Substitutions in a minibinder against a Chloroflexota PCRF domain-containing protein

The target is a PCRF domain-containing protein from a Chloroflexota bacterium.

Target sequence: MSGQDDLEAVKRYRELVLAYEALDEEIDEYIKARGGGSAAEGVDEMSPDEIVHYRDLSRRRDDLLNEMRILEQELHLNEDDDSASADG

Starting binder sequence: SEKDKRLIEVLKTIVEEAEGSEMADNPYVQEIILNAELAITLLRKIAAGDESHRERREHFVRTPIKIIMKLLRKMGFDDLLEELEKVFYSN

In silico complex, binder last:
């Protein structure tokens, strides 16, 4: 693993955060359009086809999060969250 | 929050100094700038924000800031690194 690999991972991570935020907003707007202004209420009014679409958007969002987690490990960023984990 | 406001100020300083540096065209310095701008955006969304997204955005903001610290250390920007660490790890 080299410094150039770190740079590409850093760029990819930033792009994933931006994509996640955009998709998260898309999901909120999709649900809100069906619930009259509230994302939480819109789920109750969805047709089966709309539920399938919603689940597809959510799966894509989860895929982005999984890739972000992989990059966080590659960049050793979780080590700060484990700073007290020096077992003692 | 007061910590979030302090973070935004330090991140803005980082952007200004990185853009004005002789190494502004360096790809690592450009990533410092871009991640600082992302972190500022996320912090502003948290301040304006919908409680339903708040915990996730607070997690996401940590990663660009940690990336900035790694890049500042790599580039030898020790004063900026120290300033960011002081605020980020403050209670």
């Amino acid at each position: 693993m080299s410094g150039q690999d770190d740079l590409e991972a850093v760029k990819r991570y930033r792009e994933l955060v931006l994509a996640y935020e955009a998709l998260d907003e898309e999901i909120d707007e999709y649900i809100k359009a069906r619930g009259g202004g509230s994302a939480a209420e819109g789920v109750d009014e969805m047709s089966p086809d709309e539920i399938v679409h919603y689940r597809d958007l959510s799966r894509r969002r989860d895929d982005l999060l999984n890739e972000m987690r992989i990059l966080e490990q590659e960049l050793h960023l979780n080590e700060d969250d484990d700073s007290a984990s020096a077992d003692g | 929050s007061e910590k979030d406001k302090r973070l935004i100020e330090v991140l803005k300083t980082i952007v200004e100094e990185a853009e004005g540096s002789e190494m502004a065209d360096n790809p690592y310095v450009q990533e410092i700038i871009l991640n600082a701008e992302l972190a500022i955006t996320l912090l502003r969304k948290i301040a304006a924000g919908d409680e339903s997204h708040r915990e996730r955005r607070e997690h996401f903001v940590r990663t660009p800031i940690k990336i900035i610290m790694k890049l500042l250390r790599k580039m030898g920007f020790d004063d900026l690194l120290e300033e960011l660490e002081k605020v980020f790890y403050s209670n």

Every structure and binding effect described here comes from computation, and none has been measured.

Does P27S/K74R undermine what the starting design, our first parent, already does well? No, predicted binding keeps pace, and the parent stays. Both binder positions lie at the fringe of the interface. Ser27 in helix 2 only grazes target Leu7, as proline does, while Arg74 in helix 3 brushes target Ser2 as well as Gly3. A salt bridge from binder Lys66 to target Asp81 disappears at no apparent cost.

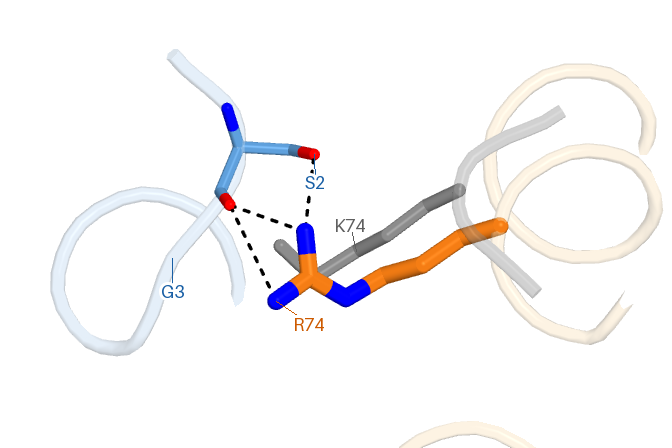
K74R beside target Ser2 and Gly3, with the old side chain in gray, the new one in orange and target residues in blue. Dashes in these pictures mark polar contacts in a single prediction; the text follows the consensus of the predictions, so the two can differ.

Is the N35D/R56E/K66L mutant predicted to strengthen or weaken binding? Neither, so it is not carried forward. Binder position 35 stays at the margin of target Val10 and Arg14. Glu56 gives up arginine's salt bridge to target Asp24 and most of its contact with Tyr20. Leu66 still lies against target Leu77 but cannot make lysine's hydrogen bond or salt bridge. These exposed polar links appear dispensable.

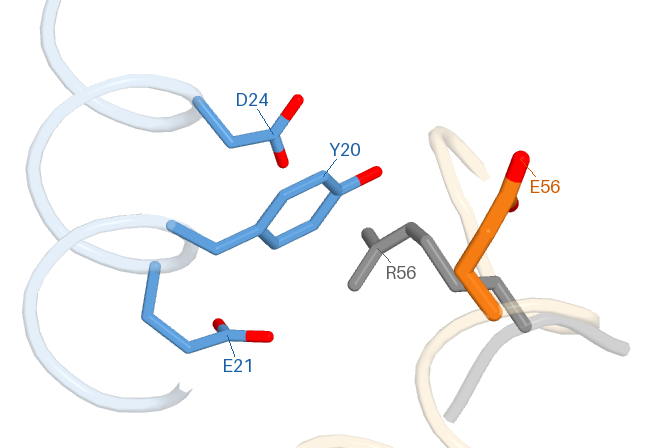
R56E with target Tyr20, Glu21 and Asp24.

What effect does P27I/R56L have? An unfavourable one: predicted binding suffers. Ile27 sits more closely against target Leu7, but Leu56 loses the Asp24 salt bridge and only skims target Tyr20 and Leu65. Binder Tyr28 also loses its hydrogen bond to target Gly3, and binder Glu31 its contact with Val10. Since the previous mutant tolerates losing the Asp24 bridge, a disturbance at the start of helix 2 is a plausible cause, though neither substitution is isolated.

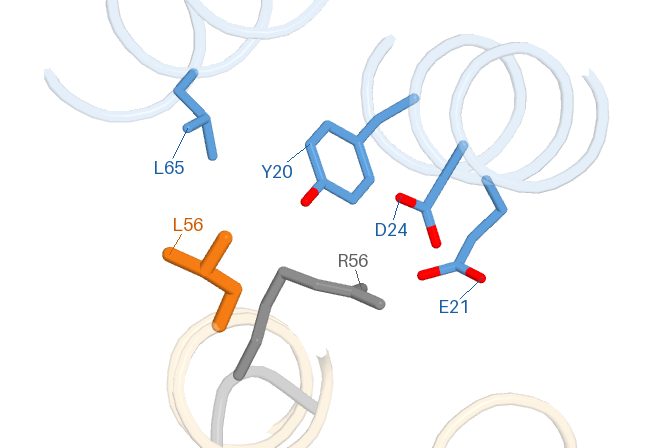
R56L with target Tyr20, Glu21, Asp24 and Leu65.

Does E31D/L42Q/R57S undercut the parent's hold on the target? Yes, predicted binding falls sharply. In the parent, binder Glu31 lies across target Leu7, Val10 and Lys11 and pairs with Arg14, while binder Leu42 and Arg57 meet target Glu21 through packing and a salt bridge, respectively. The mutant cannot be placed reliably on the target, so there are no new contacts to interpret. Weakening separate parts of the interface together may be too much.

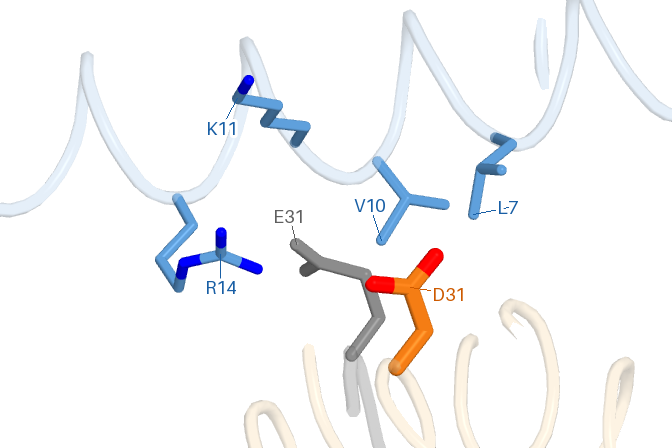
E31D with target Leu7, Val10, Lys11 and Arg14.

Should R56Q/Y89F bind more tightly or more loosely? Neither, as predicted binding stays about the same. Binder Gln56 keeps the contact with target Tyr20 without the Asp24 salt bridge. In helix 4, Phe89 lacks the hydroxyl that bonds to target Asp80 and makes no lasting contact. Neither polar interaction looks essential, and the parent is kept.

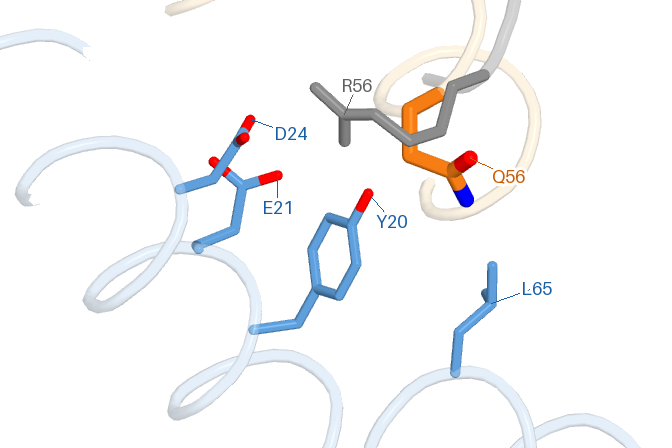
R56Q with target Tyr20, Glu21, Asp24 and Leu65.

How does L38D affect binding? Unfavourably, according to the prediction. Binder Leu38, in the middle of helix 2, rests against target Arg14 and Val17. Aspartate gains a salt bridge with Arg14 but loses Val17, and binder Lys45 lets go of target Glu21. The likely lesson is that a new charge pair does not pay for putting a short, charged side chain beside a hydrophobic patch.

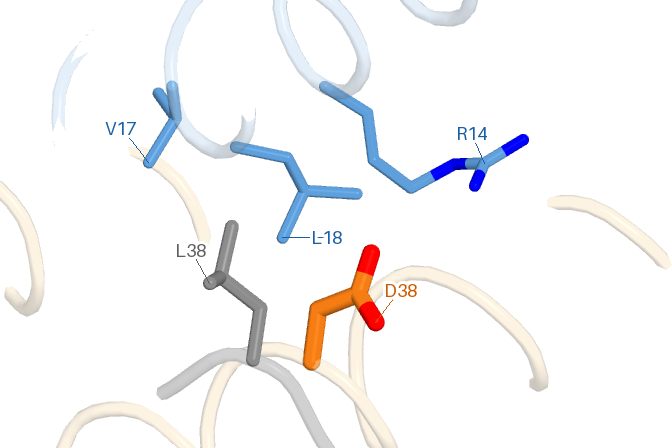
L38D with target Arg14, Val17 and Leu18.

Does R57N/R62K erode what the parent has? No, the mutant is expected to bind about as well, and the parent stays. In helix 3, Asn57 trades the salt bridge to target Glu21 for a faint contact, and Lys62 does not maintain arginine's bridge to target Asp81. Such pairs compete with water at the surface, which may explain why losing them costs so little.

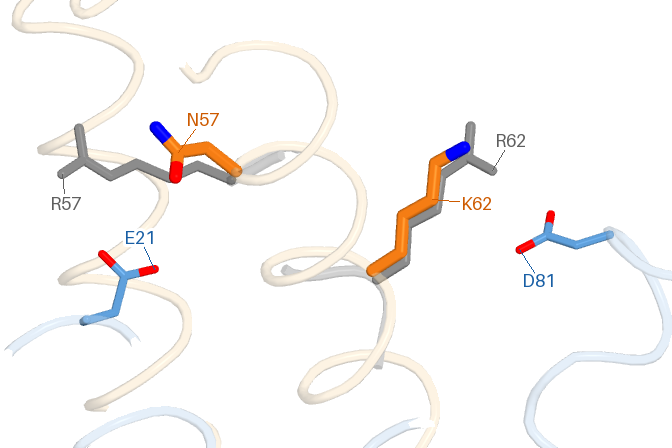
R57N and R62K with target Glu21 and Asp81.

Is R56M/T63S predicted to strengthen or weaken binding? To strengthen it, and this mutant becomes the parent. Binder Met56 leaves target Tyr20 and Asp24 to settle against Leu65, a good partner for a flexible, nonpolar chain. Ser63 preserves threonine's hydrogen bond and packing with target Tyr13, and binder Lys70 gains contact with target Leu77. Better nonpolar contact may account for the gain, but the credit cannot be divided between the substitutions.

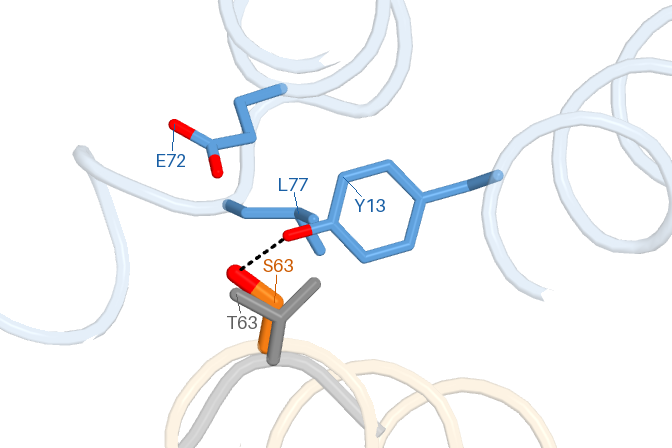
T63S with target Tyr13, Glu72 and Leu77.

What does L34D/Y89H do to the interaction? Predicted binding suffers, so both are dropped. Binder Asp34 stays against target Arg14, where leucine sits, and adds a salt bridge. His89 loses what is by now only a faint contact with target Asp80. The contacts alone do not explain the decline. Aspartate is a poor helix former and is costly to shield from water, so position 34 is the likelier cause, echoing L38D.

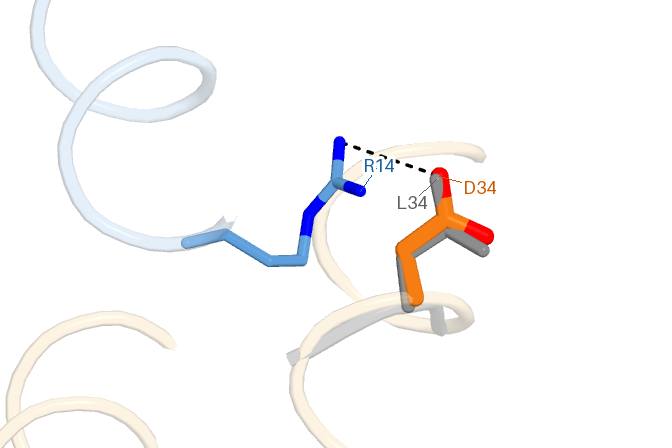
L34D beside target Arg14.

Does M56V/F60D undermine the parent? No, predicted binding keeps pace, though neither substitution is retained. Binder Val56 touches target Tyr20 instead of Leu65. Asp60 gives up phenylalanine's contacts with target Tyr20, Leu65 and Met68 and sits near the like charge of Glu21. That looks costly, but new links from binder Arg57 to target Asp24 and from binder Ser63 to target Glu72 may compensate.

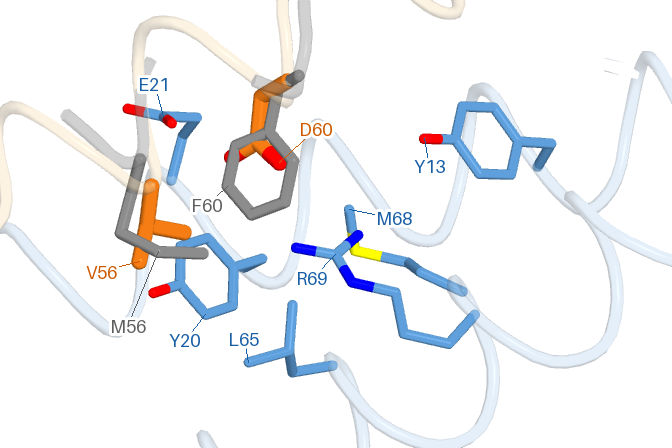
F60D and M56V with target Tyr13, Tyr20, Glu21, Leu65, Met68 and Arg69.

Will S52G/H53K/F60H make binding stronger or weaker? Stronger, by prediction, and all three substitutions pass into the new parent. Binder position 52 has no stable contact before or after. Lys53 replaces histidine's hydrogen bonds to target Asp24 and Asp28 with salt bridges, while His60 keeps a ring against target Tyr20 and Met68 but loses Leu65. Matching a positive charge to this acidic patch is an appealing explanation, although no mutant tests it alone.

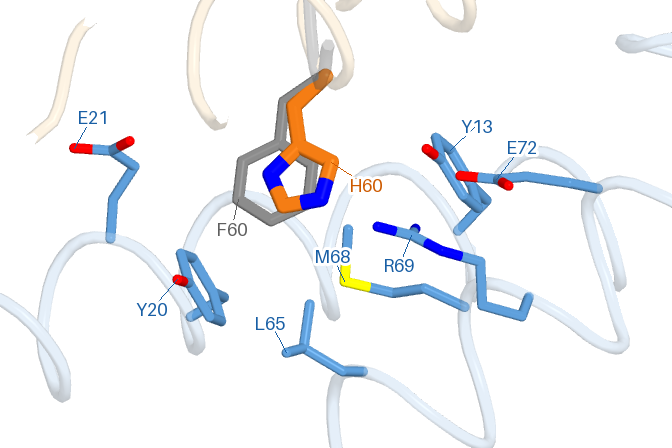
F60H with target Tyr13, Tyr20, Glu21, Leu65, Met68, Arg69 and Glu72.

What is the effect of E31D on its own? It is unfavourable for predicted binding. Binder Asp31 keeps the salt bridge to target Arg14 and the contact with Val10, but, being a methylene shorter, no longer reaches Leu7 or Lys11. Binder Pro27 gains contact with Leu7 without rescuing it. The charge is unchanged, so length appears to matter here, and this substitution may have contributed to the fall of E31D/L42Q/R57S.

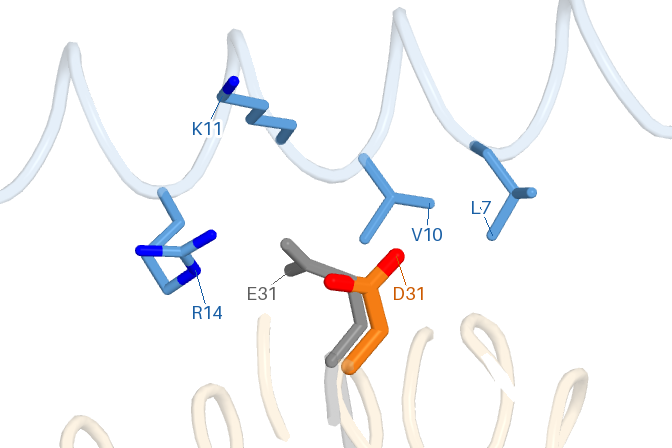
E31D with target Leu7, Val10, Lys11 and Arg14.

Does P64L compromise what the parent does well? No, it is predicted to build on it, and Leu64 is carried forward. Binder Pro64 hardly reaches target Tyr13, whereas leucine fits against both Tyr13 and Val17. Binder His60 gains contact with Val17 too, and binder Ile67 with target Leu75, although binder Leu38 loses Arg14. Leucine probably fills an underused hydrophobic space, and removing a proline may also steady helix 3.

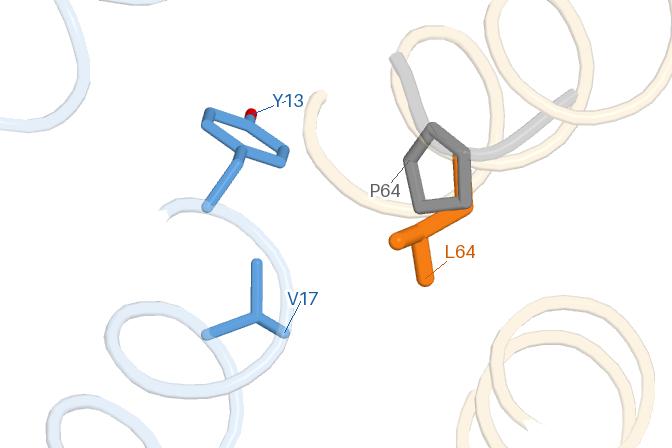
P64L with target Tyr13 and Val17.

Is S63N expected to tighten or loosen binding? Neither, so serine stays. Binder Asn63 keeps the hydrogen bond to target Tyr13, adds one to Glu72 and touches Leu77. Meanwhile binder His59, Ile67 and Lys70 lose their packing against target Glu72, Leu75 and Leu77, respectively. The larger side chain seems to gain contacts at its neighbours' expense.

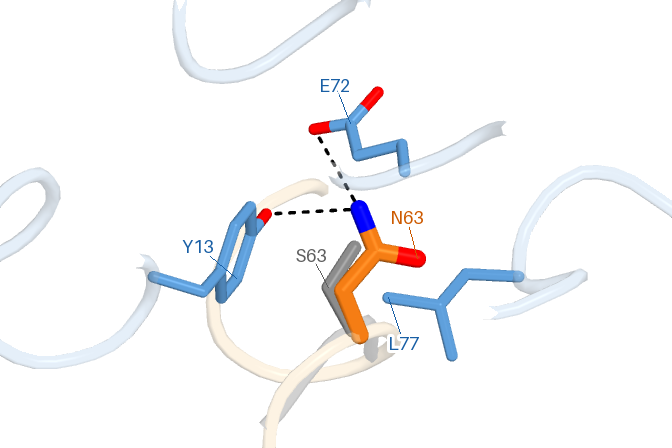
S63N with target Tyr13, Glu72 and Leu77.

How does E31Q/K45N change the picture? The predicted effect is neutral, and the parent stands. Binder Gln31 loses target Leu7 and the Arg14 salt bridge but still lies against Val10 and Lys11. Asn45 gives up lysine's bridges to target Glu21 and Glu25. Set beside E31D, this suggests that reach at position 31 counts for more than charge.

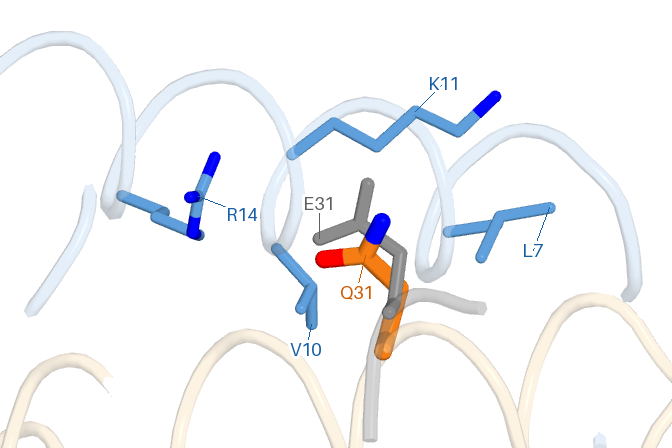
E31Q with target Leu7, Val10, Lys11 and Arg14.

Does N35R/L42F/K53G undermine the parent's binding? Yes, and the predicted loss is large. Binder Arg35 makes new contacts, including a hydrogen bond to the backbone of target Val10, but brings positive charge close to Arg14. Phe42 adds target Val17 to its contact with Glu21. Gly53 loses the salt bridges to target Asp24 and Asp28, and binder Arg57 loses its bridge to Glu25. Repulsion, a lost anchor and a more flexible helix could all contribute, and this mutant cannot separate them.

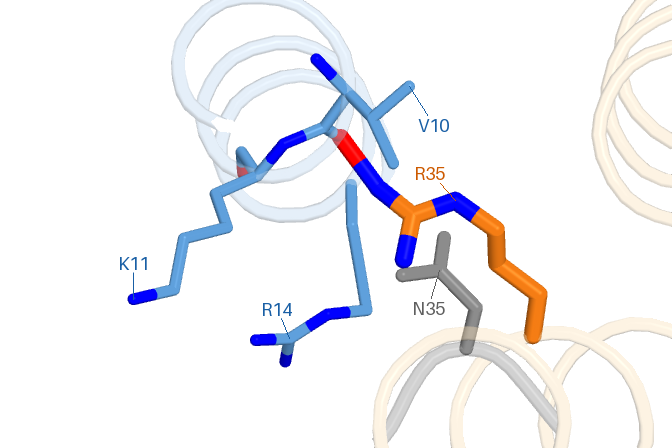
N35R with target Val10, Lys11 and Arg14.

Is E31Q/L42M/L71A predicted to bind better or worse? About the same, so it is set aside. Binder Gln31 again holds target Val10 and Lys11, Met42 reaches target Val17 as well as Glu21, and Ala71 loses only slight contacts with target Met1 and Val10. Elsewhere, binder His60 exchanges its contact with target Val17 for a hydrogen bond to Arg69. The gains and losses appear to balance.

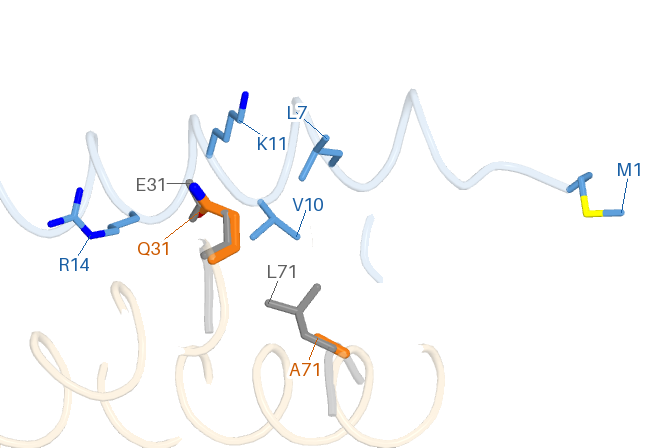
E31Q and L71A with target Met1, Leu7, Val10, Lys11 and Arg14.

What effect does L38Q/K66R have? A neutral one on predicted binding, leaving the parent in place. Binder Gln38 loses target Leu18 but keeps Val17 and hydrogen bonds to the backbone of Arg14. Arg66 holds target Leu77 as lysine does, shifting its salt bridge from Asp80 to Asp81. Unlike aspartate, glutamine at 38 is uncharged and still covers Val17, which may be why it is tolerated.

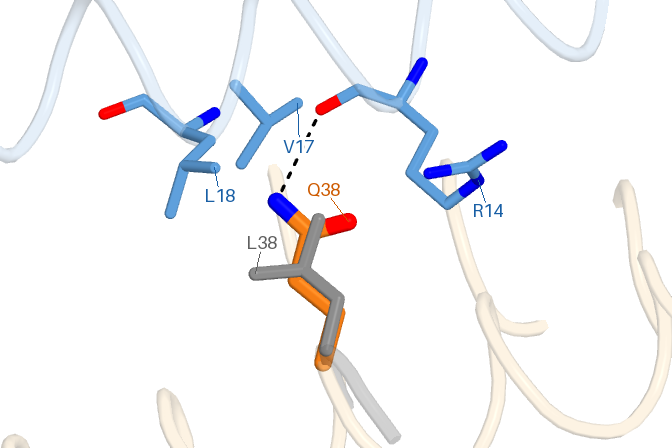
L38Q with target Arg14, Val17 and Leu18.

Does Y28L take away from what the parent does well? No, predicted binding holds level, and tyrosine is kept. Binder Leu28 still rests against target Leu7 but cannot hydrogen bond to the backbone of Gly3. Binder Lys53 also loses its bond to the backbone of target Asp24. Nonpolar contact seems sufficient at position 28, so losing the Gly3 bond is unlikely by itself to explain P27I/R56L.

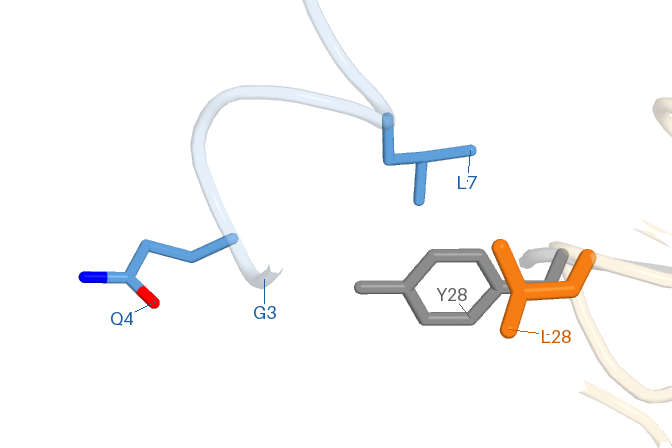
Y28L with target Gly3, Gln4 and Leu7.

The best design overall is therefore the parent produced by P64L, carrying S52G/H53K/R56M/F60H/T63S/P64L. It is predicted to bind far better than the starting design, with a confidently modelled interface.

Final binder sequence: SEKDKRLIEVLKTIVEEAEGSEMADNPYVQEIILNAELAITLLRKIAAGDEGKREMREHHVRSLIKIIMKLLRKMGFDDLLEELEKVFYSN

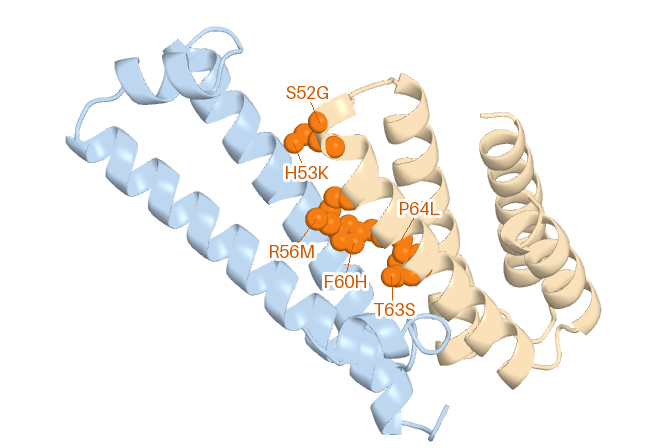
The whole final complex, with the target in pale blue, the binder in pale orange and side chains that differ from the start as orange spheres.

For this target, the predictions favor a binder whose helices 2 and 3 cover the nonpolar surface running through target Leu7, Val10, Tyr13, Val17 and Tyr20, along with Leu65, Met68, Leu75 and Leu77. The clearest gain comes from leucine at binder position 64, against target Tyr13 and Val17. Around it, the preferred binder has methionine at 56, histidine at 60, isoleucine at 67 and a small hydrogen-bonding residue at 63, although 56 and 60 accept other side chains and 67 is never varied.

On helix 2, the predictions favor tyrosine or leucine at 28, the reach of glutamate or glutamine at 31, leucine at 34, and leucine or glutamine at 38. Lysine at binder position 53 suits target Asp24 and Asp28, though that evidence comes from combined substitutions. The salt bridges from binder positions 45, 57, 62 and 66 can each be lost with little predicted cost.

The predictions argue against aspartate at binder positions 31 and 38, and probably 34, even though it pairs with target Arg14 at each. They also warn against the combinations P27I/R56L, E31D/L42Q/R57S and N35R/L42F/K53G. Near target Arg14, keeping close side-chain packing appears to matter more than supplying an opposite charge.